# Mutations in an antibody Fv designed against a HAD-IB family hydrolase

The target is a HAD-IB family hydrolase from Robiginitomaculaceae.

Target sequence (residues cited without a prefix): MRWSLMRRTRPDLEKMAGAFADAEIRSGLRPGGRAALAYHRDRGDHILIASAGVDLIVGPIAERLKVDGVVCTQMAWKADRLEDRFASENCYGDAKRAAVTSYLIANNLTGPTVFYTDSRADFALLPIMDQTIVVDPKAKTRADAQNLSLPIQHWAKSEGGFEPAPQMTKS

Starting Fv (heavy chain H: and light chain L:, each numbered sequentially): VH: EVQLVESGGGLVQPGGSLRLSCAASGFTLNNYALDWVRQAPGKGLEWVADVNPYDGLIIYNQRFKGRFTLSVDRSKNTLYLQMNSLRAEDTAVYYCARRENNKPGLDYWGQGTLVTVSS VL: DIQMTQSPSSLSASVGDRVTITCKASQDIMIFLAWYQQKPGKAPKLLIYSSFLLETGVPSRFSGSGSGTDFTLTISSLQPEDFATYYCQQNWDKPYTFGQGTKVEIK

In silico complex, binder last:
């Protein structure tokens, strides 16, 4: 995805993205999402955001959520100016699976994995994850999750939406 | 050791009924979908039904709906297939198999139990 | 229902041969395709899941590829224990469906 903000400097774009991130966290983060982050953080788990969004937008959100890493679409820059191209592939489907795989290897992350998603495109990642939970799916994605026998959770609920996945041990 | 043991097969006349059992051991049902798959003698494989471990949802191959009923006894780790109104074409080996939610392949199969529908 | 069509229905091959079996889905199933091996009198054995991932304990001479509608199982160097019937199965949409099978026989 390319932004039509190419005539602005990097500091200006980052300030605008920061203000957007603050608003999204204040009003857009679901109760179940807050519970899941708290649960994994309390356990000392490595928390990774994997998103098709671009680093300009995803980065500030990930920073404010204090996650350990981000895998997303990289924007191209020339000096302080945004170019009209990506520096990386669009991070979805097979490309997202490849990027997450590379991240796990580079960071020596060999423990059990739990993957949370609301998108059928992310089902391409199932082969590299130990557990997958489908969150607040729309009707078509709900049907797909049922066809794959995946657990579904409702994180928009004010309470009780998040349930920790059963513990797995990799040998 | 993971095991799935089918039982309850046998000879039955057309129109009759039979209840198949699949006893699971070496794993808990809450992490795995359980499937029934059948194979007529000398023929290919046909999916019958499964149960979702997380919400208990049962989905049937529609060609058997109304005649076959799947149920689970979680206290015994046992899956059942109640087959009613049996026909000659239901003659097959019936397998119980399991599937992880992130590895959508049937990674363990029982030995199968033979159902013969003949007058 | 999603139809799965295997090719060929049977083949004859010698030990050491490279064997290729194809499976075609009647609609897009992404990567949700499994391959099984079955020997007479035995239950099927999972070889490949998610089109290309090798199940634990399966020899590396087996490989899978494909996405969407066209899928391939390859045995790079056929061994005596590989003479069996092979099935593909889509597990994207219920009812899950199997190909008709490919019998691999000794030449």
């Amino acid at each position: 995805m390319r932004w039509s903000l190419m005539r602005r400097t990097r500091p200006d774009l980052e300030k605008m993205a920061g203000a957007f991130a603050d608003a999204e966290i204040r009003s857009g983060l679901r109760p179940g999402g807050r519970a899941a982050l708290a649960y994994h953080r309390d356990r000392g788990d490595h928390i990774l955001i994997a998103s098709a969004g671009v680093d300009l937008i995803v980065g500030p959100i990930a920073e404010r959520l204090k996650v350990d890493g981000v895998v997303c679409t990289q924007m191209a820059w020339k000096a302080d100016r945004l170019e009209d191209r990506f520096a990386s592939e669009n991070c979805y489907g097979d490309a997202k699976r490849a990027a997450v795989t590379s991240y796990l290897i580079a960071n020596n992350l060999t423990g059990p994995t739990v993957f949370y998603t609301d998108s059928r495109a992310d089902f391409a990642l199932l082969p590299i994850m130990d557990q997958t939970i489908v969150v607040d799916p729309k009707a078509k994605t709900r049907a797909d999750a049922q066809n794959l026998s995946l657990p579904i959770q409702h994180w928009a609920k004010s309470e009780g939406g998040f349930e920790p996945a059963p513990q797995m041990t990799k040998s | 050791e993971v095991q799935l043991v089918e039982s309850g097969g046998g000879l039955v006349q057309p129109g009759g009924s039979l209840r198949l059992s699949c006893a699971a051991s070496g794993f808990t049902l809450n992490n795995y979908a359980l499937d029934w798959v059948r194979q007529a003698p000398g023929k290919g494989l046909e999916w019958v039904a499964d149960v979702n471990p997380y919400d208990g949802l049962i989905i049937y191959n529609q060609r058997f709906k109304g005649r076959f009923t799947l149920s689970v006894d979680r206290s015994k780790n046992t899956l059942y297939l109640q087959m009613n109104s049996l026909r000659a074409e239901d003659t097959a080996v019936y397998y119980c198999a399991r599937r992880e939610n992130n590895k959508p392949g049937l990674d363990y199969w029982g030995q199968g139990t033979l159902v013969t529908v003949s007058s | 229902d999603i139809q799965m069509t295997q090719s060929p229905s049977s083949l004859s091959a010698s030990v050491g041969d490279r064997v290729t079996i194809t499976c075609k889905a009647s609609q897009d199933i992404m990567i949700f395709l499994a391959w099984y091996q079955q020997k007479p009198g035995k239950a099927p054995k999972l070889l490949i899941y998610s089109s290309f991932l090798l199940e634990t304990g399966v020899p590396s001479r087996f490989s899978g590829s494909g996405s969407g509608t066209d899928f391939t199982l390859t045995i790079s160097s056929l061994q005596p224990e590989d003479f069996a019937t092979y099935y593909c199965q889509q597990n994207w949409d219920k009812p899950y469906t199997f190909g008709q099978g490919t019998k691999v026989e000794i030449k």

All structures and outcomes here are computed predictions, and no affinity has been measured.

## 1. Mutant L:D93S

Computed for L:D93S: tighter binding to the target. In CDR-L3, L:Asp93 hydrogen-bonds to Asn147, whereas serine only grazes it. The neighboring L:Lys94 gains a backbone hydrogen bond to Asn147, while H:Asn102 loses its packing against Thr132. A small, neutral residue may let the loop engage Asn147 through its main chain. This mutant becomes the working design.

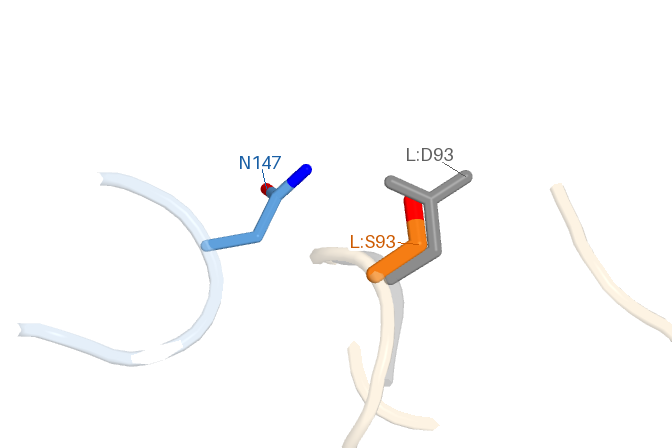
L:D93S beside Asn147, with the old side chain in gray, the new one in orange and the target in blue. Only one of the repeated predictions is pictured each time, with dashes for its possible hydrogen bonds; the text counts only contacts that most of the models share.

## 2. Mutant H:N101Q

The H:N101Q mutation is predicted to leave affinity essentially unchanged. H:Asn101, in CDR-H3, rests against Ser149, while the longer glutamine reaches Gln131, Leu150 and Pro151 instead. The exchange of contacts brings no evident advantage, and asparagine stays.

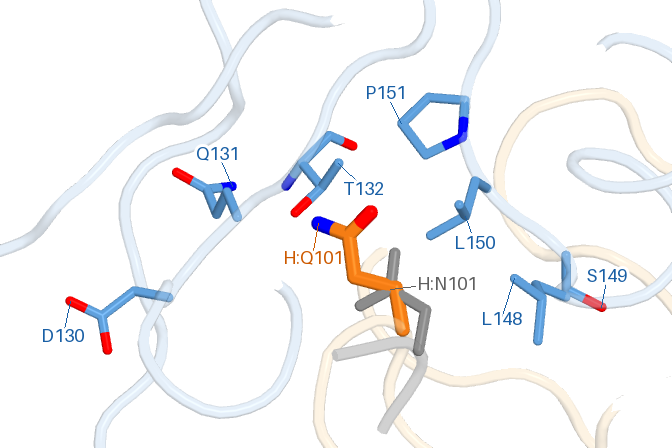
H:N101Q with Gln131, Ser149, Leu150 and Pro151.

## 3. Mutant L:W92P

L:W92P is expected to weaken binding greatly. The indole of L:Trp92 in CDR-L3 lies against Arg120, Phe123, Asp144 and Leu148. With proline, no reliable binding mode emerges, so new contacts cannot be described. Losing the broad aromatic surface is a likely cause, perhaps compounded by proline's constraint on the backbone. Tryptophan is retained.

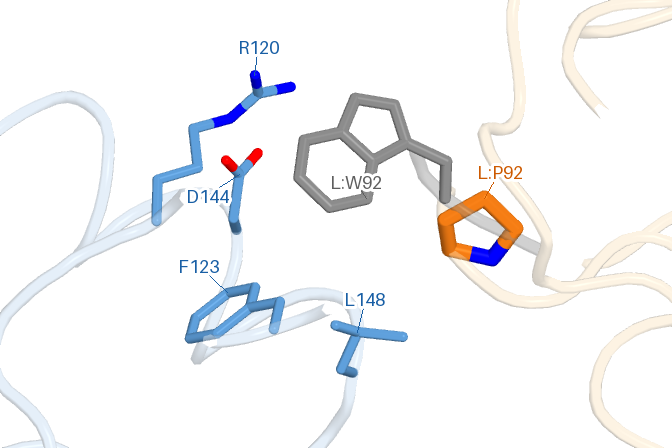
L:W92P with Arg120, Phe123, Asp144 and Leu148.

## 4. Mutant H:E100Y

Computed for H:E100Y: stronger binding. H:Glu100 in CDR-H3 makes no persistent contact with the target. Tyrosine leans against Asp130 and hydrogen-bonds to its backbone. The gain plausibly comes from giving an idle position a side chain that offers both a flat packing surface and a polar group. The working design now carries L:D93S and H:E100Y.

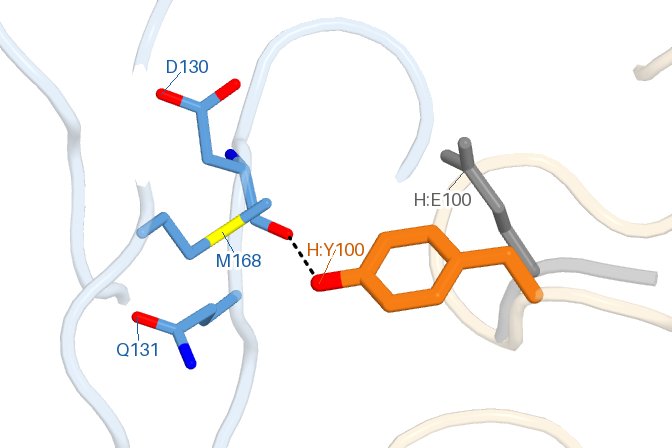
H:E100Y with Asp130, Gln131 and Met168.

## 5. Mutant H:N102F

The H:N102F mutation severely compromises predicted affinity. H:Asn102 in CDR-H3 hydrogen-bonds to the backbones of Leu126, Met129 and Thr132, and to the Thr132 side chain. Phenylalanine still touches Met129, Asp130 and Gln131 but forms none of these bonds, and H:Asn101 loses contact with Leu150. A nonpolar ring apparently cannot replace an amide among these polar groups. The mutation is discarded.

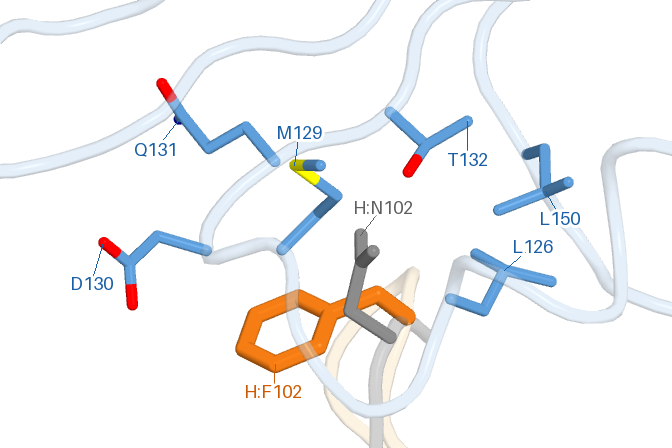
H:N102F with Leu126, Met129, Asp130, Gln131 and Thr132.

## 6. Mutant L:S93T

L:S93T is expected to leave binding about as it is. Like serine, threonine makes only marginal contact with Asn147. This CDR-L3 position seems to accept either small hydroxyl side chain, and the working design keeps serine.

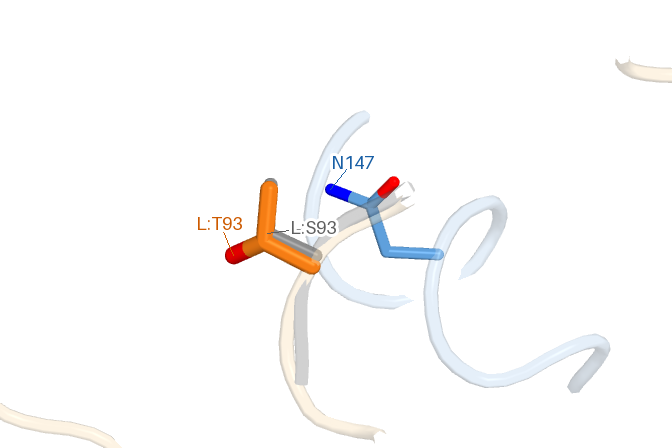
L:S93T beside Asn147.

## 7. Mutant L:W92E

Computed for L:W92E: weaker binding to the target. Glutamate forms a salt bridge with Arg120, against which L:Met30 now also rests. However, it sits near the similarly charged Asp144 and gives up the tryptophan's contacts with Phe123 and Leu148. The ion pair appears insufficient to offset repulsion and lost hydrophobic burial, so L:Trp92 remains.

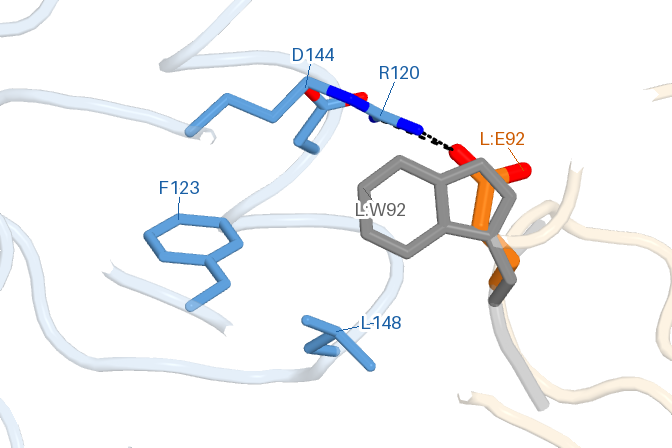
L:W92E with Arg120, Phe123, Asp144 and Leu148.

## 8. Mutant L:Y96R

The L:Y96R mutation lowers modelled affinity. Both residues hydrogen-bond from CDR-L3 to the Asn147 backbone, so the difference probably lies in the surroundings. H:Arg99 gains a bond to the Leu148 backbone, but H:Leu57 and L:Lys94 both lose their hold on Gln146, and H:Asn101 leaves Leu150. The rigid tyrosine may support neighboring loops better than a flexible cation, and it is kept.

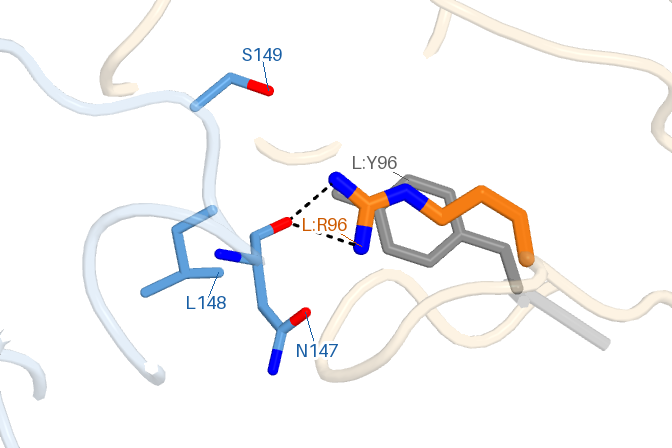
L:Y96R with Asn147, Leu148 and Ser149.

## 9. Mutant H:R99K

H:R99K is expected to weaken binding. H:Arg99 in CDR-H3 hydrogen-bonds to Ser149, whereas lysine bonds to the Leu148 backbone. H:Asn101 trades its contacts with the Ser149 backbone and Leu150 for a bond to the Thr132 backbone, and H:Tyr54 settles against Ser149 and Leu150. Since the charge is conserved, arginine's reach or shape probably matters. The mutation is not adopted.

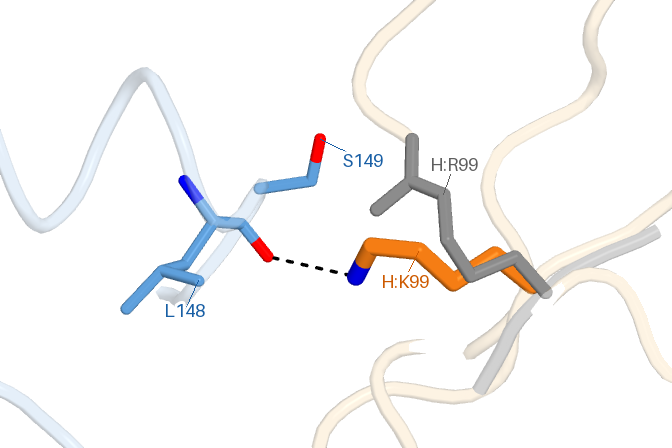
H:R99K with Leu148 and Ser149.

## 10. Mutant H:Y100G

Computed for H:Y100G: looser binding. Glycine forfeits the tyrosine's packing and hydrogen bond at Asp130. H:Asn101 also disengages from Ser149 and Leu150, and H:Asn102 loses its bond to the Met129 backbone, although H:Tyr54 picks up Leu150. Glycine, like the original glutamate, lacks lasting target contact, which suggests that tyrosine contributes through its own interactions. H:Tyr100 stays.

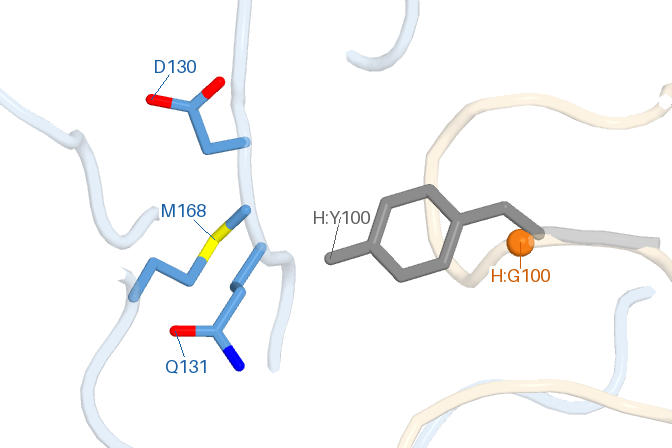
H:Y100G with Asp130, Gln131 and Met168.

## 11. Mutant H:N102Y

The H:N102Y mutation sharply reduces predicted affinity. Tyrosine lies against Asp130 and Met168 and reproduces none of the asparagine's hydrogen bonds to Leu126, Met129 and Thr132. H:Tyr100 also loses its bond to the Asp130 backbone. As with phenylalanine, the ring seems unable to fit where the amide does, even with a hydroxyl added. Asparagine is retained.

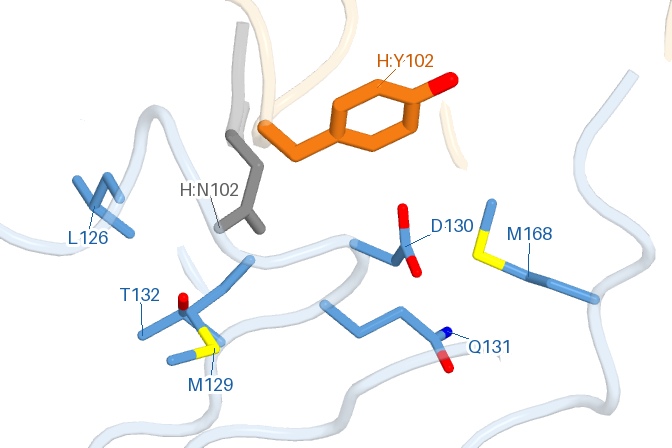
H:N102Y with Leu126, Met129, Asp130, Thr132 and Met168.

## 12. Mutant H:Y54G

H:Y54G is expected to have little effect on binding. Removing this CDR-H2 ring eliminates its contact with Pro151. Meanwhile, H:Asn52 gains hydrogen bonds to Ser149 and the Gln146 backbone, and H:Asn101 comes to rest against Ser149. These adjustments may compensate for the loss. With no clear benefit, the working design keeps tyrosine.

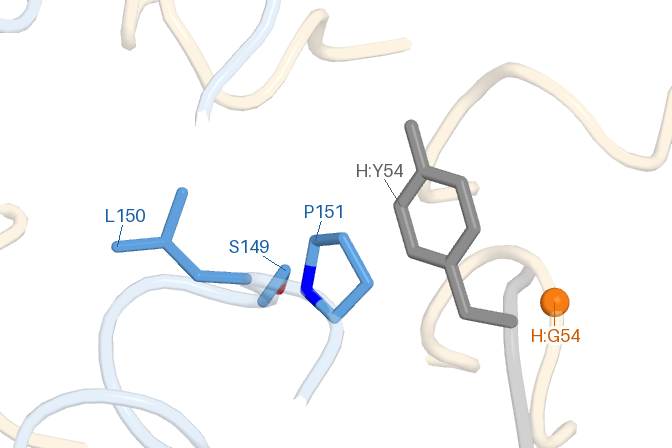
H:Y54G with Ser149, Leu150 and Pro151.

## 13. Mutant L:F32I

Computed for L:F32I: much weaker binding to the target. L:Phe32 in CDR-L1 covers a hydrophobic patch formed by Phe123, Leu126 and Leu148. Isoleucine misses Phe123 and only brushes the leucines. H:Asn102 gains packing against Thr132, but H:Asn101 releases Ser149 and Leu150. Hydrophobicity alone appears inadequate without the ring's length and flat face, and phenylalanine stays.

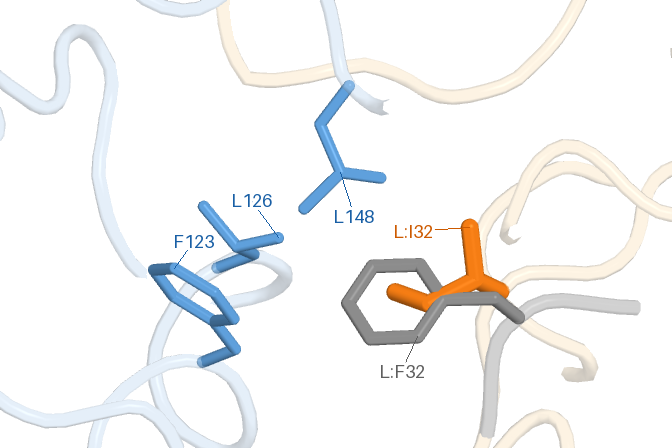
L:F32I with Phe123, Leu126 and Leu148.

## 14. Mutant L:N91F

The L:N91F mutation is predicted to compromise affinity severely. Asparagine and phenylalanine alike make only faint contact with Leu148 from CDR-L3, so direct interactions do not explain the result. The losses fall on the heavy chain, where H:Leu57 leaves Gln146 and H:Asn101 leaves Ser149 and Leu150. The bulky ring may disturb how the binder's loops fit together. It is not carried forward.

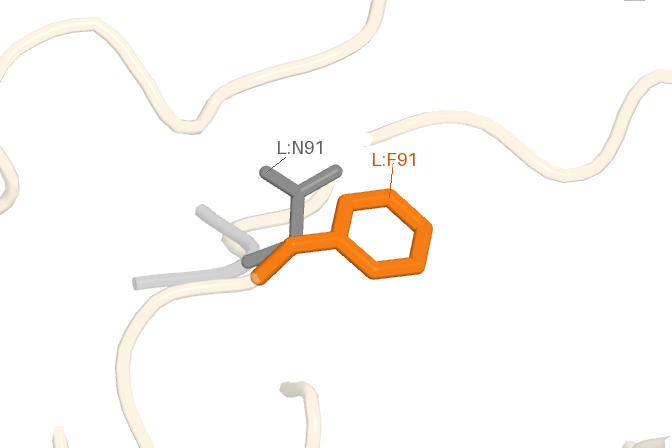
L:N91F, with no target residue near enough to be shown.

## 15. Mutant H:N102S

H:N102S is expected to weaken binding. Serine touches Leu126 but makes none of the asparagine's hydrogen bonds, and H:Asn101 loses Ser149 and Leu150. New contacts from H:Asn30 to Pro166, H:Asn31 to Gln131 and H:Tyr54 to Leu150 do not make up the difference. The penalty is milder than with the aromatic residues, suggesting that missing bonds are costly and excess bulk adds to the cost. H:Asn102 remains.

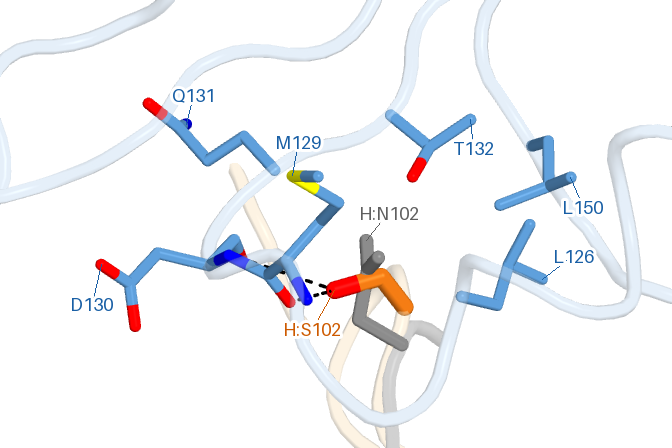
H:N102S with Leu126, Met129, Asp130, Gln131 and Thr132.

## 16. Mutant H:N101T

Computed for H:N101T: tighter binding to the target. In the working design, H:Asn101 hydrogen-bonds to the Ser149 backbone and touches Leu150, whereas threonine simply sits against Ser149. H:Tyr54 extends its contact to Ser149 and Leu150, while H:Arg99 loses its bond to Ser149. The compact, branched side chain may allow a snugger fit, though the contacts alone do not clearly account for the gain. The mutation joins the working design.

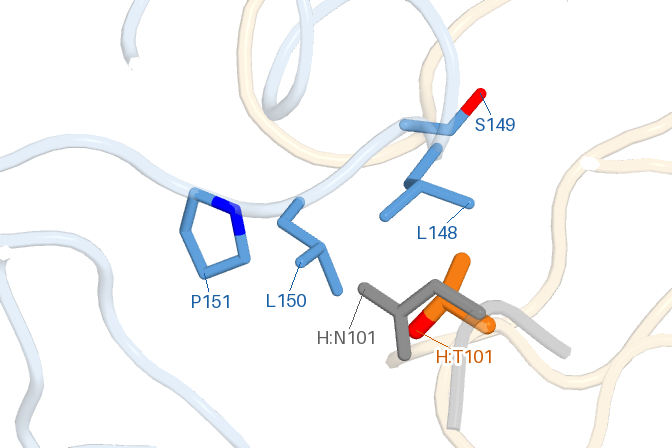
H:N101T with Leu148, Ser149, Leu150 and Pro151.

## Final design

The best design combines L:D93S, H:E100Y and H:N101T. It is predicted to bind far better than the starting Fv, and its interface is modelled with confidence.

Final sequence: VH: EVQLVESGGGLVQPGGSLRLSCAASGFTLNNYALDWVRQAPGKGLEWVADVNPYDGLIIYNQRFKGRFTLSVDRSKNTLYLQMNSLRAEDTAVYYCARRYTNKPGLDYWGQGTLVTVSS VL: DIQMTQSPSSLSASVGDRVTITCKASQDIMIFLAWYQQKPGKAPKLLIYSSFLLETGVPSRFSGSGSGTDFTLTISSLQPEDFATYYCQQNWSKPYTFGQGTKVEIK

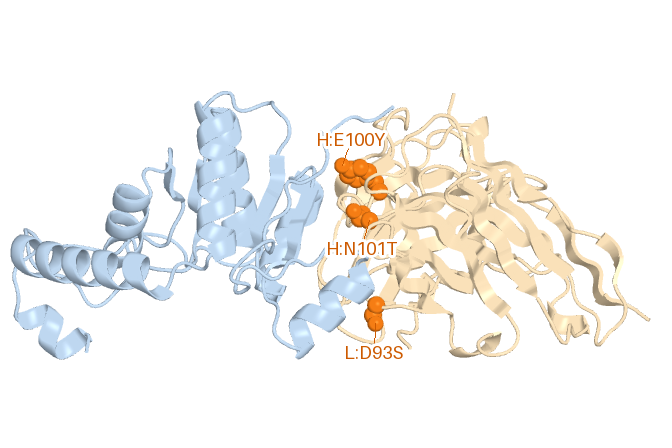
The final complex, with the target in pale blue, the binder in pale orange and side chains that differ from the start as orange spheres.

## What the predictions favor against this target

The predictions favor aromatic coverage of the helical surface around Phe123, Leu126 and Leu148, supplied by L:Phe32 and L:Trp92. Isoleucine at the former and proline or glutamate at the latter all reduce predicted binding, even when a salt bridge to Arg120 forms.

The stretch from Leu126 to Thr132 calls for a well-placed amide. H:Asn102 bonds to its backbone in a way that neither aromatic rings nor serine reproduce. Nearby, tyrosine is preferred to glutamate or glycine at H:100, where it engages Asp130.

Along Gln146 to Pro151, the favored arrangement has a small hydroxyl residue at L:93, threonine at H:101, and hydrogen bonds from L:Lys94 and L:Tyr96. Arginine is preferred to lysine at H:99, although it makes no direct contact in the final model. H:Tyr54 tolerated replacement by glycine when tested, before H:N101T broadened its contacts.

The predictions also discourage a bulky ring at L:91 and arginine at L:96. Both coincide with lost contacts in other loops, so a mutation should be judged by its effect on the whole interface.